The surface this nanobody covers is one face of a helix and the loop leading into it, on a META domain-containing protein. The helix presents methionines, a threonine and an isoleucine, while the loop offers both side chains and exposed backbone.

Target: MTLTRTLAALAAAAALAACQDAGERSVAMLRPGSSFTVARIDGAPAPAGVTFEVGEGSRVTGRAPCNRYSGQLTESGGAMTVSGTVMTRMACGEADRMMAETRFGIALGSVTAARRTGEGIALTDPEGRERLGLVPAGGQ

Starting binder: EVQLVESGGGLVQPGRSLTLSCAASGFSVEFGISGWYRQAPGKQRELVAAINIRKTAYADSVKGRFTISRDNAKNSIYLQMNSLRPEDTALYYCAAQRYDEWKWYWGQGTQVTVSS

Co-folded model of the target and the binder:
């Protein structure tokens, strides 16, 4: 009985979060013309200059910690993906940026949803964990 | 078929050393980025070491104790773990980016347990 109530409470909390995040509207949070700074990667501060920009046709471009990248944002069955990712192949000159770029690349490939936060948008994995923390460019 | 296979995990005493191996097949690890992640019980996966064509990098918690390396002839990535501590206990995963596409592949993981 207690375990059943706990599981039901977790399911109810997940449903409420999905309603707040407008889960089937992830692309509406990430409309063409949207520009973001990546403030966090897996909960830790991202290096300065990491960006996530959405262009025409929901093409994603930006700066990773060491390289520039592009990919395609799609949404199907209530899940978003960033796929077809292409990245420049420059070697990182700094170890901390190399670590951050490795985390960024894996995080970007893992996201399935967007959720609004107090400071912007969190891109989350299937377990609902924040993988990338986005803040609108220009602070609006 | 693309595959990463980790090996070398086990039970070791604190202060001892262990070498993890990650054999890749179906693509070359030489020019991409590869790394070792670990996940301790109840924690998120964390990147502990990364290697690309020119450099290696480490999390602060393992600097000076762990060394990542690559053997291009064997198409393998290694993690030498020295001065092991109980807090290094985790499931260790190899991850590699295929050079000719930007896609990450993972191994199944190998358990490392550091205990008296």
């Amino acid at each position: 009985m207690t375990l059943t109530r706990t599981l039901a409470a977790l399911a109810a909390a997940a449903a409420l979060a999905a309603c707040q995040d407008a889960g089937e509207r992830s692309v509406a949070m990430l409309r063409p013309g949207s520009s973001f700074t990546v403030a966090r990667i897996d909960g830790a501060p991202a290096p300065a200059g990491v960006t996530f920009e959405v262009g025409e046709g929901s093409r994603v471009t930006g700066r990773a910690p060491c390289n520039r990248y592009s990919g395609q944002l799609t949404e199907s069955g209530g899940a978003m993906t960033v796929s077809g990712t292409v990245m420049t192949r420059m070697a990182c000159g700094e170890a901390d940026r190399m670590m951050a770029e490795t985390r960024f690349g894996i995080a970007l490939g893992s996201v399935t949803a967007a959720r609004r936060t107090g400071e912007g948008i969190a891109l989350t994995d299937p377990e609902g964990r924040e993988r990338l923390g986005l803040v609108p460019a220009g602070g609006q | 078929e693309v595959q990463l296979v980790e090996s070398g995990g086990g039970l070791v005493q604190p202060g001892r050393s262990l070498t993890l191996s990650c054999a890749a097949s179906g693509f070359s690890v030489e020019f991409g980025i590869s790394g070792w992640y670990r996940q301790a019980p109840g924690k998120q996966r964390e990147l502990v070491a990364a290697i690309n064509i020119r450099k290696t990098a480490y999390a602060d918690s393992v600097k000076g104790r762990f060394t990542i390396s690559r053997d291009n002839a064997k198409n393998s990535i290694y993690l030498q773990m020295n001065s092991l501590r109980p807090e290094d206990t985790a499931l260790y995963y190899c991850a590699a980016q295929r050079y000719d596409e930007w896609k990450w592949y993972w191994g199944q993981g190998t358990q490392v347990t550091v205990s008296s």

All structures and binding effects here come from computer prediction, with no laboratory test behind them. Numbering is sequential along each chain and follows no antibody scheme.

Initially, the binder's framework residues Y37, L47 and W106 lie against the target helix. CDR2 covers the junction of loop and helix, and CDR3 reaches from target T85 and R89 across to I106. Each design mutates the baseline, meaning the best binder so far.

The first design combines A to R at position 50 with T to A at position 56, and is predicted to lose much of its affinity. Both CDR2 residues originally graze the target helix, A50 near target M98, M99 and T102. The variant cannot be placed reliably. Arginine may be too bulky here, though the two mutations are not separated.

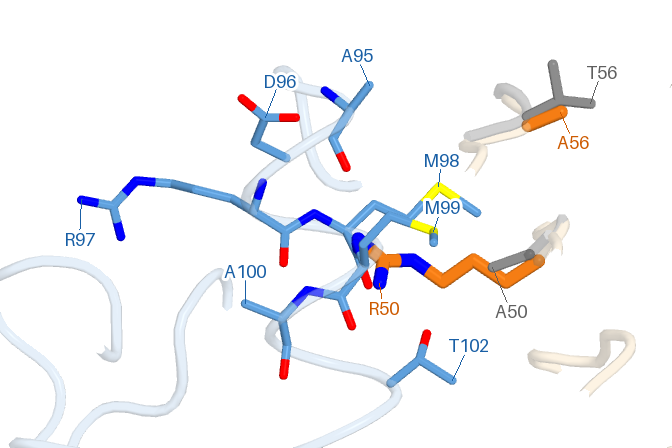
A to R at position 50 and T to A at position 56, overlaid on the baseline pose, with old side chains gray, new ones orange and target residues, including M98, M99 and T102, blue. Only one of the repeated predictions is pictured each time, with dashes for its possible hydrogen bonds; the discussion ignores those that don't recur across predictions.

With A to S at position 50 and A to R at position 59, the modelled binder seems to hold about as strongly as the baseline. S50 gains a hydrogen bond to target T102, while R59, like the alanine before it, only brushes target M99. The new bond brings no evident net benefit, and neither mutation is kept.

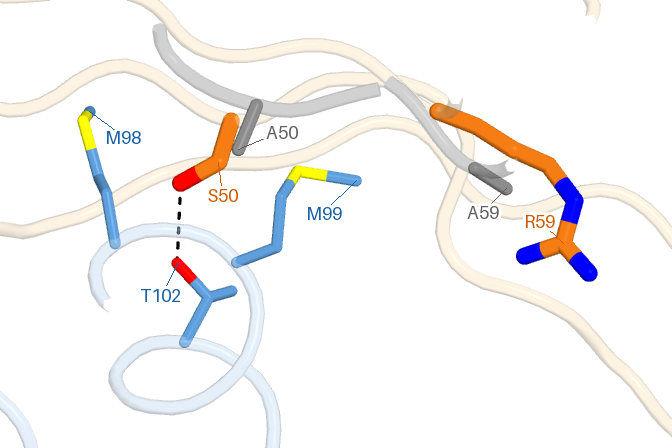
A to S at position 50 and A to R at position 59, beside target M98, M99 and T102.

W to I at position 104 is expected to leave the binder holding far less tightly. This CDR3 tryptophan rests on target T102, G105 and I106, and with isoleucine no dependable pose emerges. Glycine leaves a shallow spot on a helix, which a broad ring probably covers better than a short, branched chain.

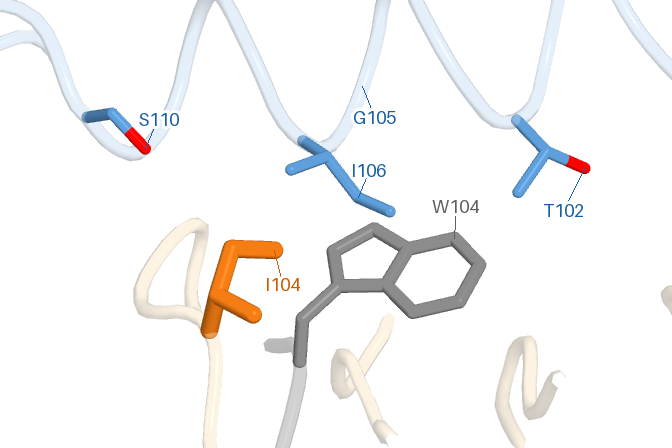
W to I at position 104, facing target T102, G105 and I106.

What I to V at position 51 does to predicted binding is essentially nothing. Either CDR2 residue only skims target M98, so the missing carbon presumably matters little. I51 stays.

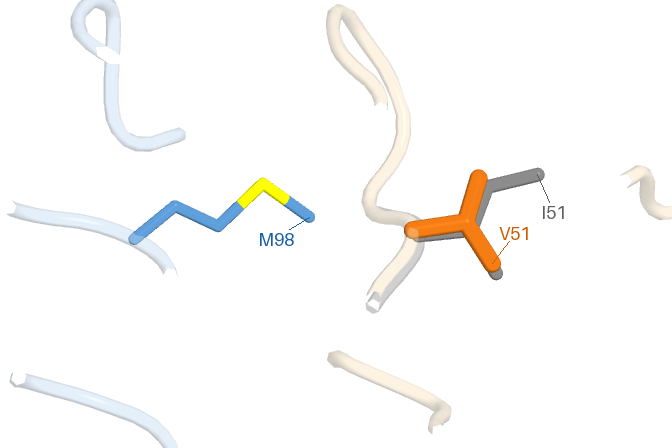
I to V at position 51, near target M98.

E to L at position 101 plus W to M at position 104 is predicted to weaken binding sharply. Binder E101, in CDR3, has no stable target contact to lose, and the variant has no trustworthy pose. Suspicion falls on removing the W104 ring again, although leucine could contribute.

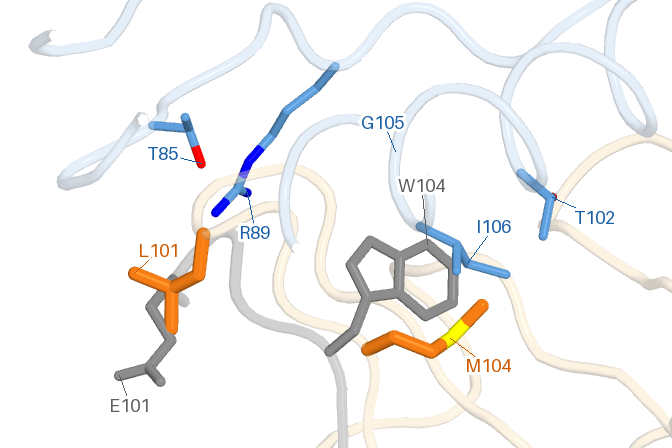
E to L at position 101 and W to M at position 104, with target T85, R89, T102 and I106.

The design with A to R at position 57 and E to L at position 101 loses a great deal of computed affinity. A57, in CDR2, nestles among target A95, M98 and M99, where a long, charged side chain would plausibly fit badly. There is no reliable complex to confirm this.

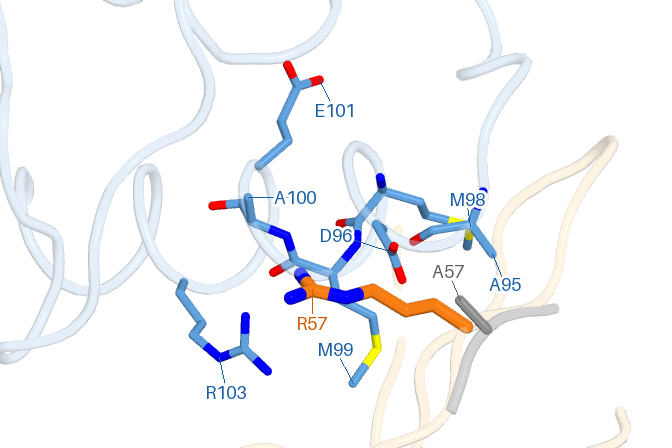
A to R at position 57, overlaid on the baseline pose near target A95, M98 and M99.

Combining R to V at position 54 with E to T at position 101 appears, in the prediction, to match the baseline. In CDR2, V54 retains only a trace of arginine's packing against target A91, while T101 just reaches target T85. These small changes may be negligible or may cancel, and the pair is set aside.

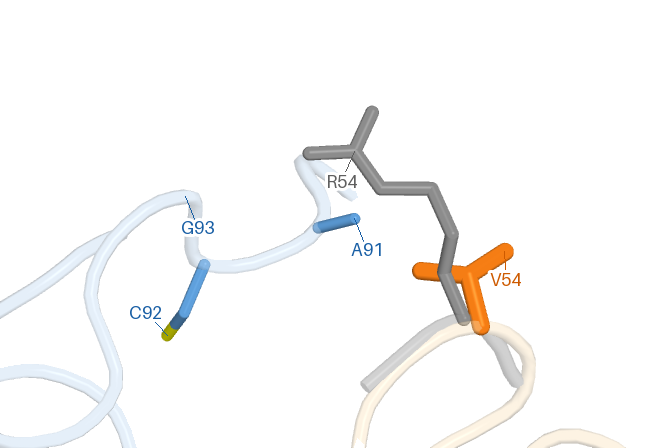
R to V at position 54, beside target A91, C92 and G93.

R to E at position 98 with W to M at position 102 probably leaves modelled binding just as tight. Binder position 98 makes no lasting contact with either charge. M102 keeps tryptophan's contacts with target T85 and M87 and trades G105 and L108 for V86, suggesting an adaptable CDR3 site. The baseline stands.

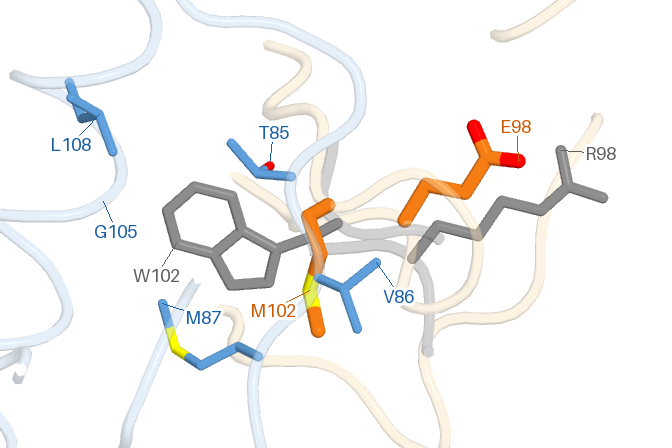
R to E at position 98 and W to M at position 102, with target T85, V86, M87, G105 and L108.

The effect of A to R at position 57 alone is to reduce predicted binding drastically. Alanine's close fit against the target helix gives way to no credible pose. Arginine is therefore enough to do the damage without L101, most likely through crowding.

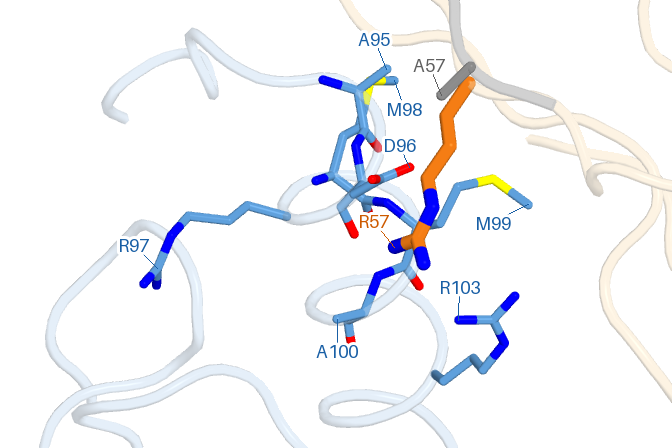
A to R at position 57, superimposed on the baseline pose by target A95, M98 and M99.

E to T at position 101 together with W to F at position 102 is predicted to strengthen binding. F102 gives up target G105 and L108 and lies along the loop at T85, V86, M87 and R89, while T101 lightly touches target T85. The smaller ring may suit that loop better, but neither mutation is tested alone. Both enter the baseline.

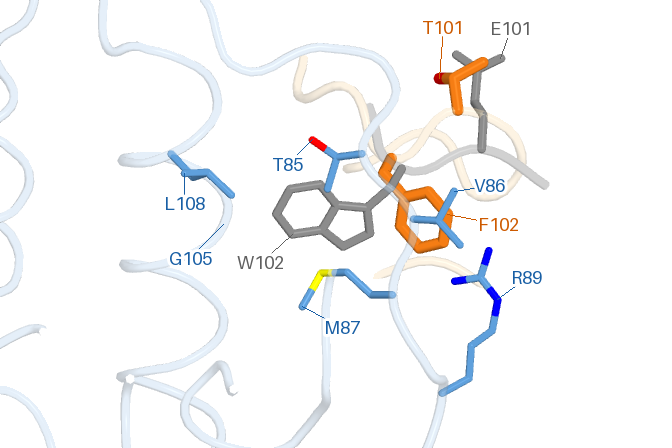
E to T at position 101 and W to F at position 102, with target T85, V86, M87 and R89.

The design carrying I to T at position 33 and T to A at position 56 gains predicted affinity. Local contacts do not explain why: position 33, in CDR1, still only grazes target T102, and A56 loses a faint contact with target M98. Nearby, binder K55 gains a hydrogen bond to the target C92 backbone and packs against M98, so CDR2 may have settled differently. Both mutations carry forward.

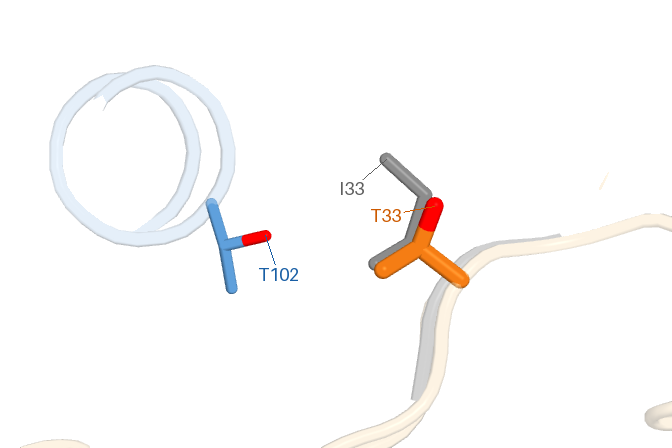
I to T at position 33, near target T102.

With A to Y at position 57 and W to H at position 104, the binder seems far weaker than the baseline in the prediction. Both original residues sit against the target helix, and the variant finds no convincing pose. Added bulk at 57 or a smaller, more polar ring at 104 could each be responsible.

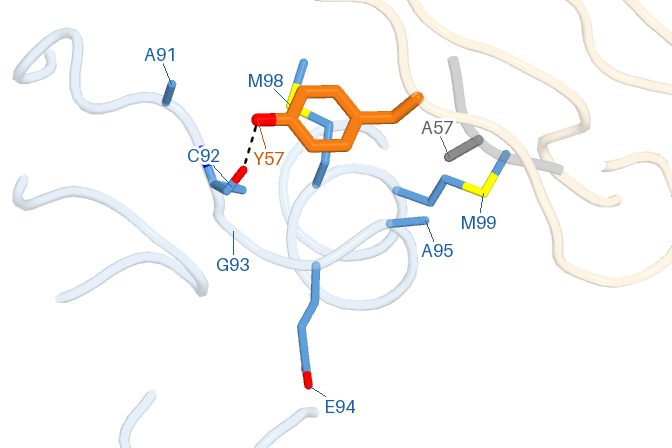
A to Y at position 57, with target A95, M98 and M99.

Y to V at position 99 plus W to F at position 104 is expected to loosen binding. V99 still leans on target R89 but loses tyrosine's backbone hydrogen bond to it, while F104 covers target T102, G105 and I106. Valine might shift the CDR3 backbone, but CDR2 contacts also rearrange, so the cause is uncertain. Neither is kept.

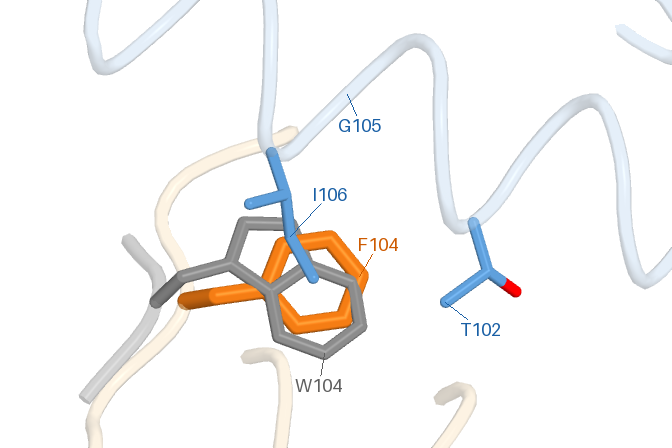
W to F at position 104, facing target T102, G105 and I106.

What R to I at position 54 and T to I at position 101 do to computed binding is reduce it. I54 still meets target A91, and I101 still brushes target T85. However, target R89 loses both its hydrogen bond with binder Y99 and its packing with binder F102, suggesting an indirect cost in CDR3. The baseline is unchanged.

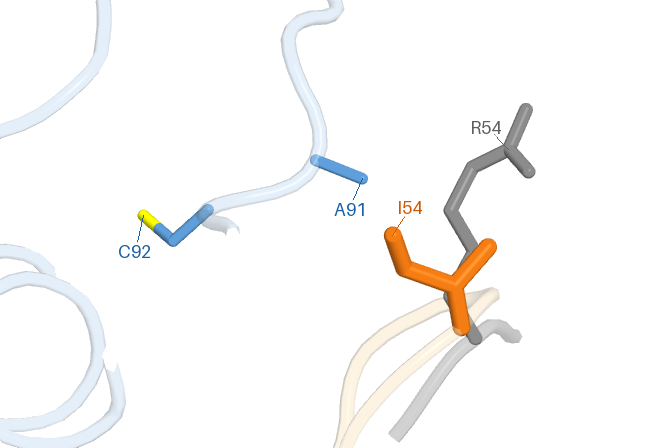
R to I at position 54, beside target A91 and C92.

K to I at position 55 is predicted to strengthen binding. Lysine's hydrogen bonds to the target backbone at C92 and G93 disappear, and isoleucine rests against G93, E94 and M98. Binder N52 and R54 now bond to the backbone of target C92 and A91, respectively. Isoleucine apparently adds packing while its neighbours take over the polar work, and it joins the baseline.

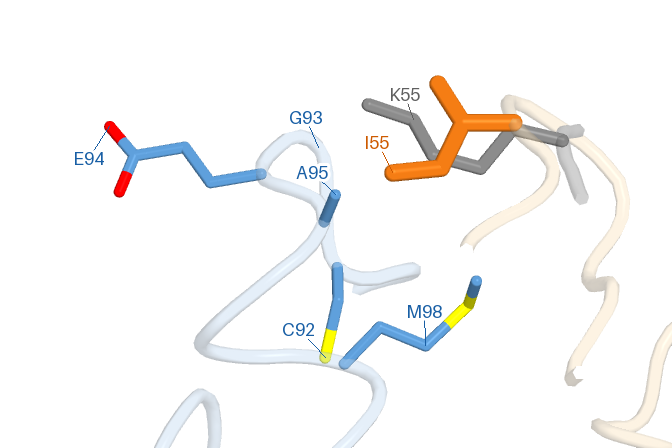
K to I at position 55, with target C92, G93, E94 and M98.

The design with I to G at position 55 and F to W at position 102 loses predicted affinity. Glycine leaves only a slight touch on target M98, whereas W102 meets target V86, M87 and R89 just as phenylalanine does. Lost isoleucine packing is the likelier cause, though it is not isolated. Both mutations are dropped.

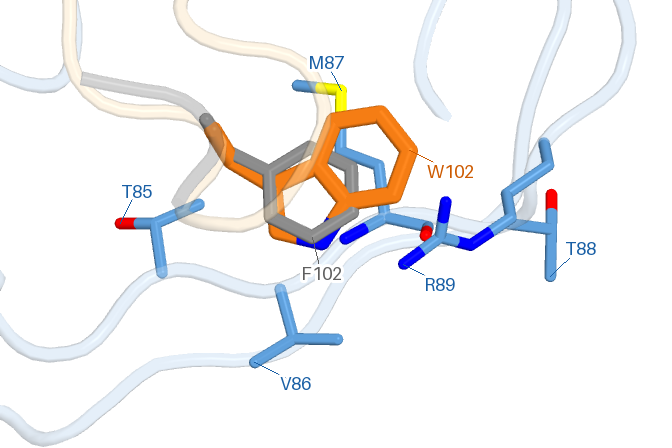
F to W at position 102, along target V86, M87 and R89.

Given R to F at position 54 and Y to H at position 99, the modelled binder seems to hold less strongly than the baseline. F54 stays against target A91 but lacks the hydrogen bond to its backbone. H99 keeps tyrosine's interactions with target R89 and adds a hydrogen bond. The loss at 54 may outweigh that gain, and the pair is not adopted.

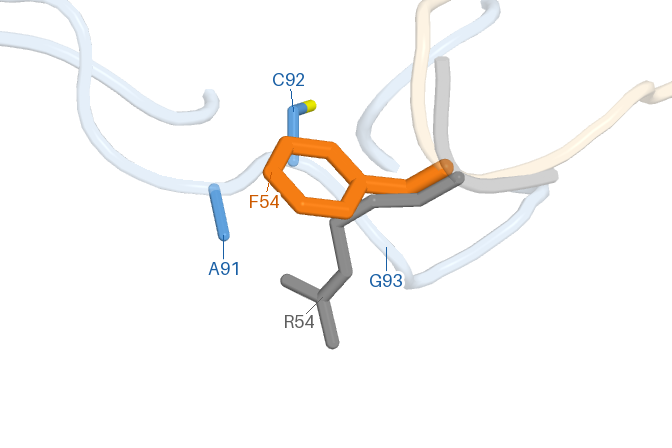
R to F at position 54, beside target A91, C92 and G93.

The best design overall carries I to T at position 33, K to I at position 55, T to A at position 56, E to T at position 101 and W to F at position 102. It is predicted to bind far better than the starting nanobody, with a confidently modelled interface.

Final binder: EVQLVESGGGLVQPGRSLTLSCAASGFSVEFGTSGWYRQAPGKQRELVAAINIRIAAYADSVKGRFTISRDNAKNSIYLQMNSLRPEDTALYYCAAQRYDTFKWYWGQGTQVTVSS

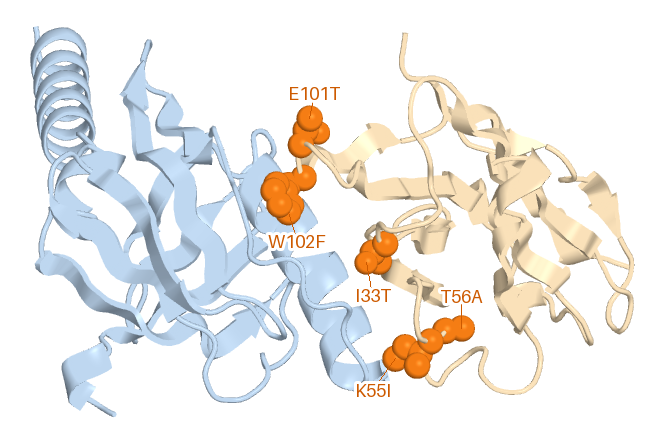
The whole final complex, with the target pale blue, the binder pale orange and the mutated side chains as orange spheres.

Along the target helix, the predictions favor broad hydrophobic cover. Binder Y37, W104 and W106 gather around target I106, and binder L47 lies over target M99, T102 and R103. Tryptophan is preferred at binder position 104 and a small alanine at 57, facing target A95 and M99.

Along the target loop, they favor packing combined with hydrogen bonds involving the backbone. That means isoleucine at binder position 55, flanked by the polar N52 and R54, with Y99 holding target R89. Binder position 102 accepts several large hydrophobic residues, with phenylalanine alongside T101 doing best.

The predictions argue against bulk at binder position 57 and probably 50, against replacing W104, and against mutations that cost the backbone hydrogen bond to target R89. An extra hydrogen bond does not by itself ensure better predicted binding, so check what happens to the neighbouring contacts too.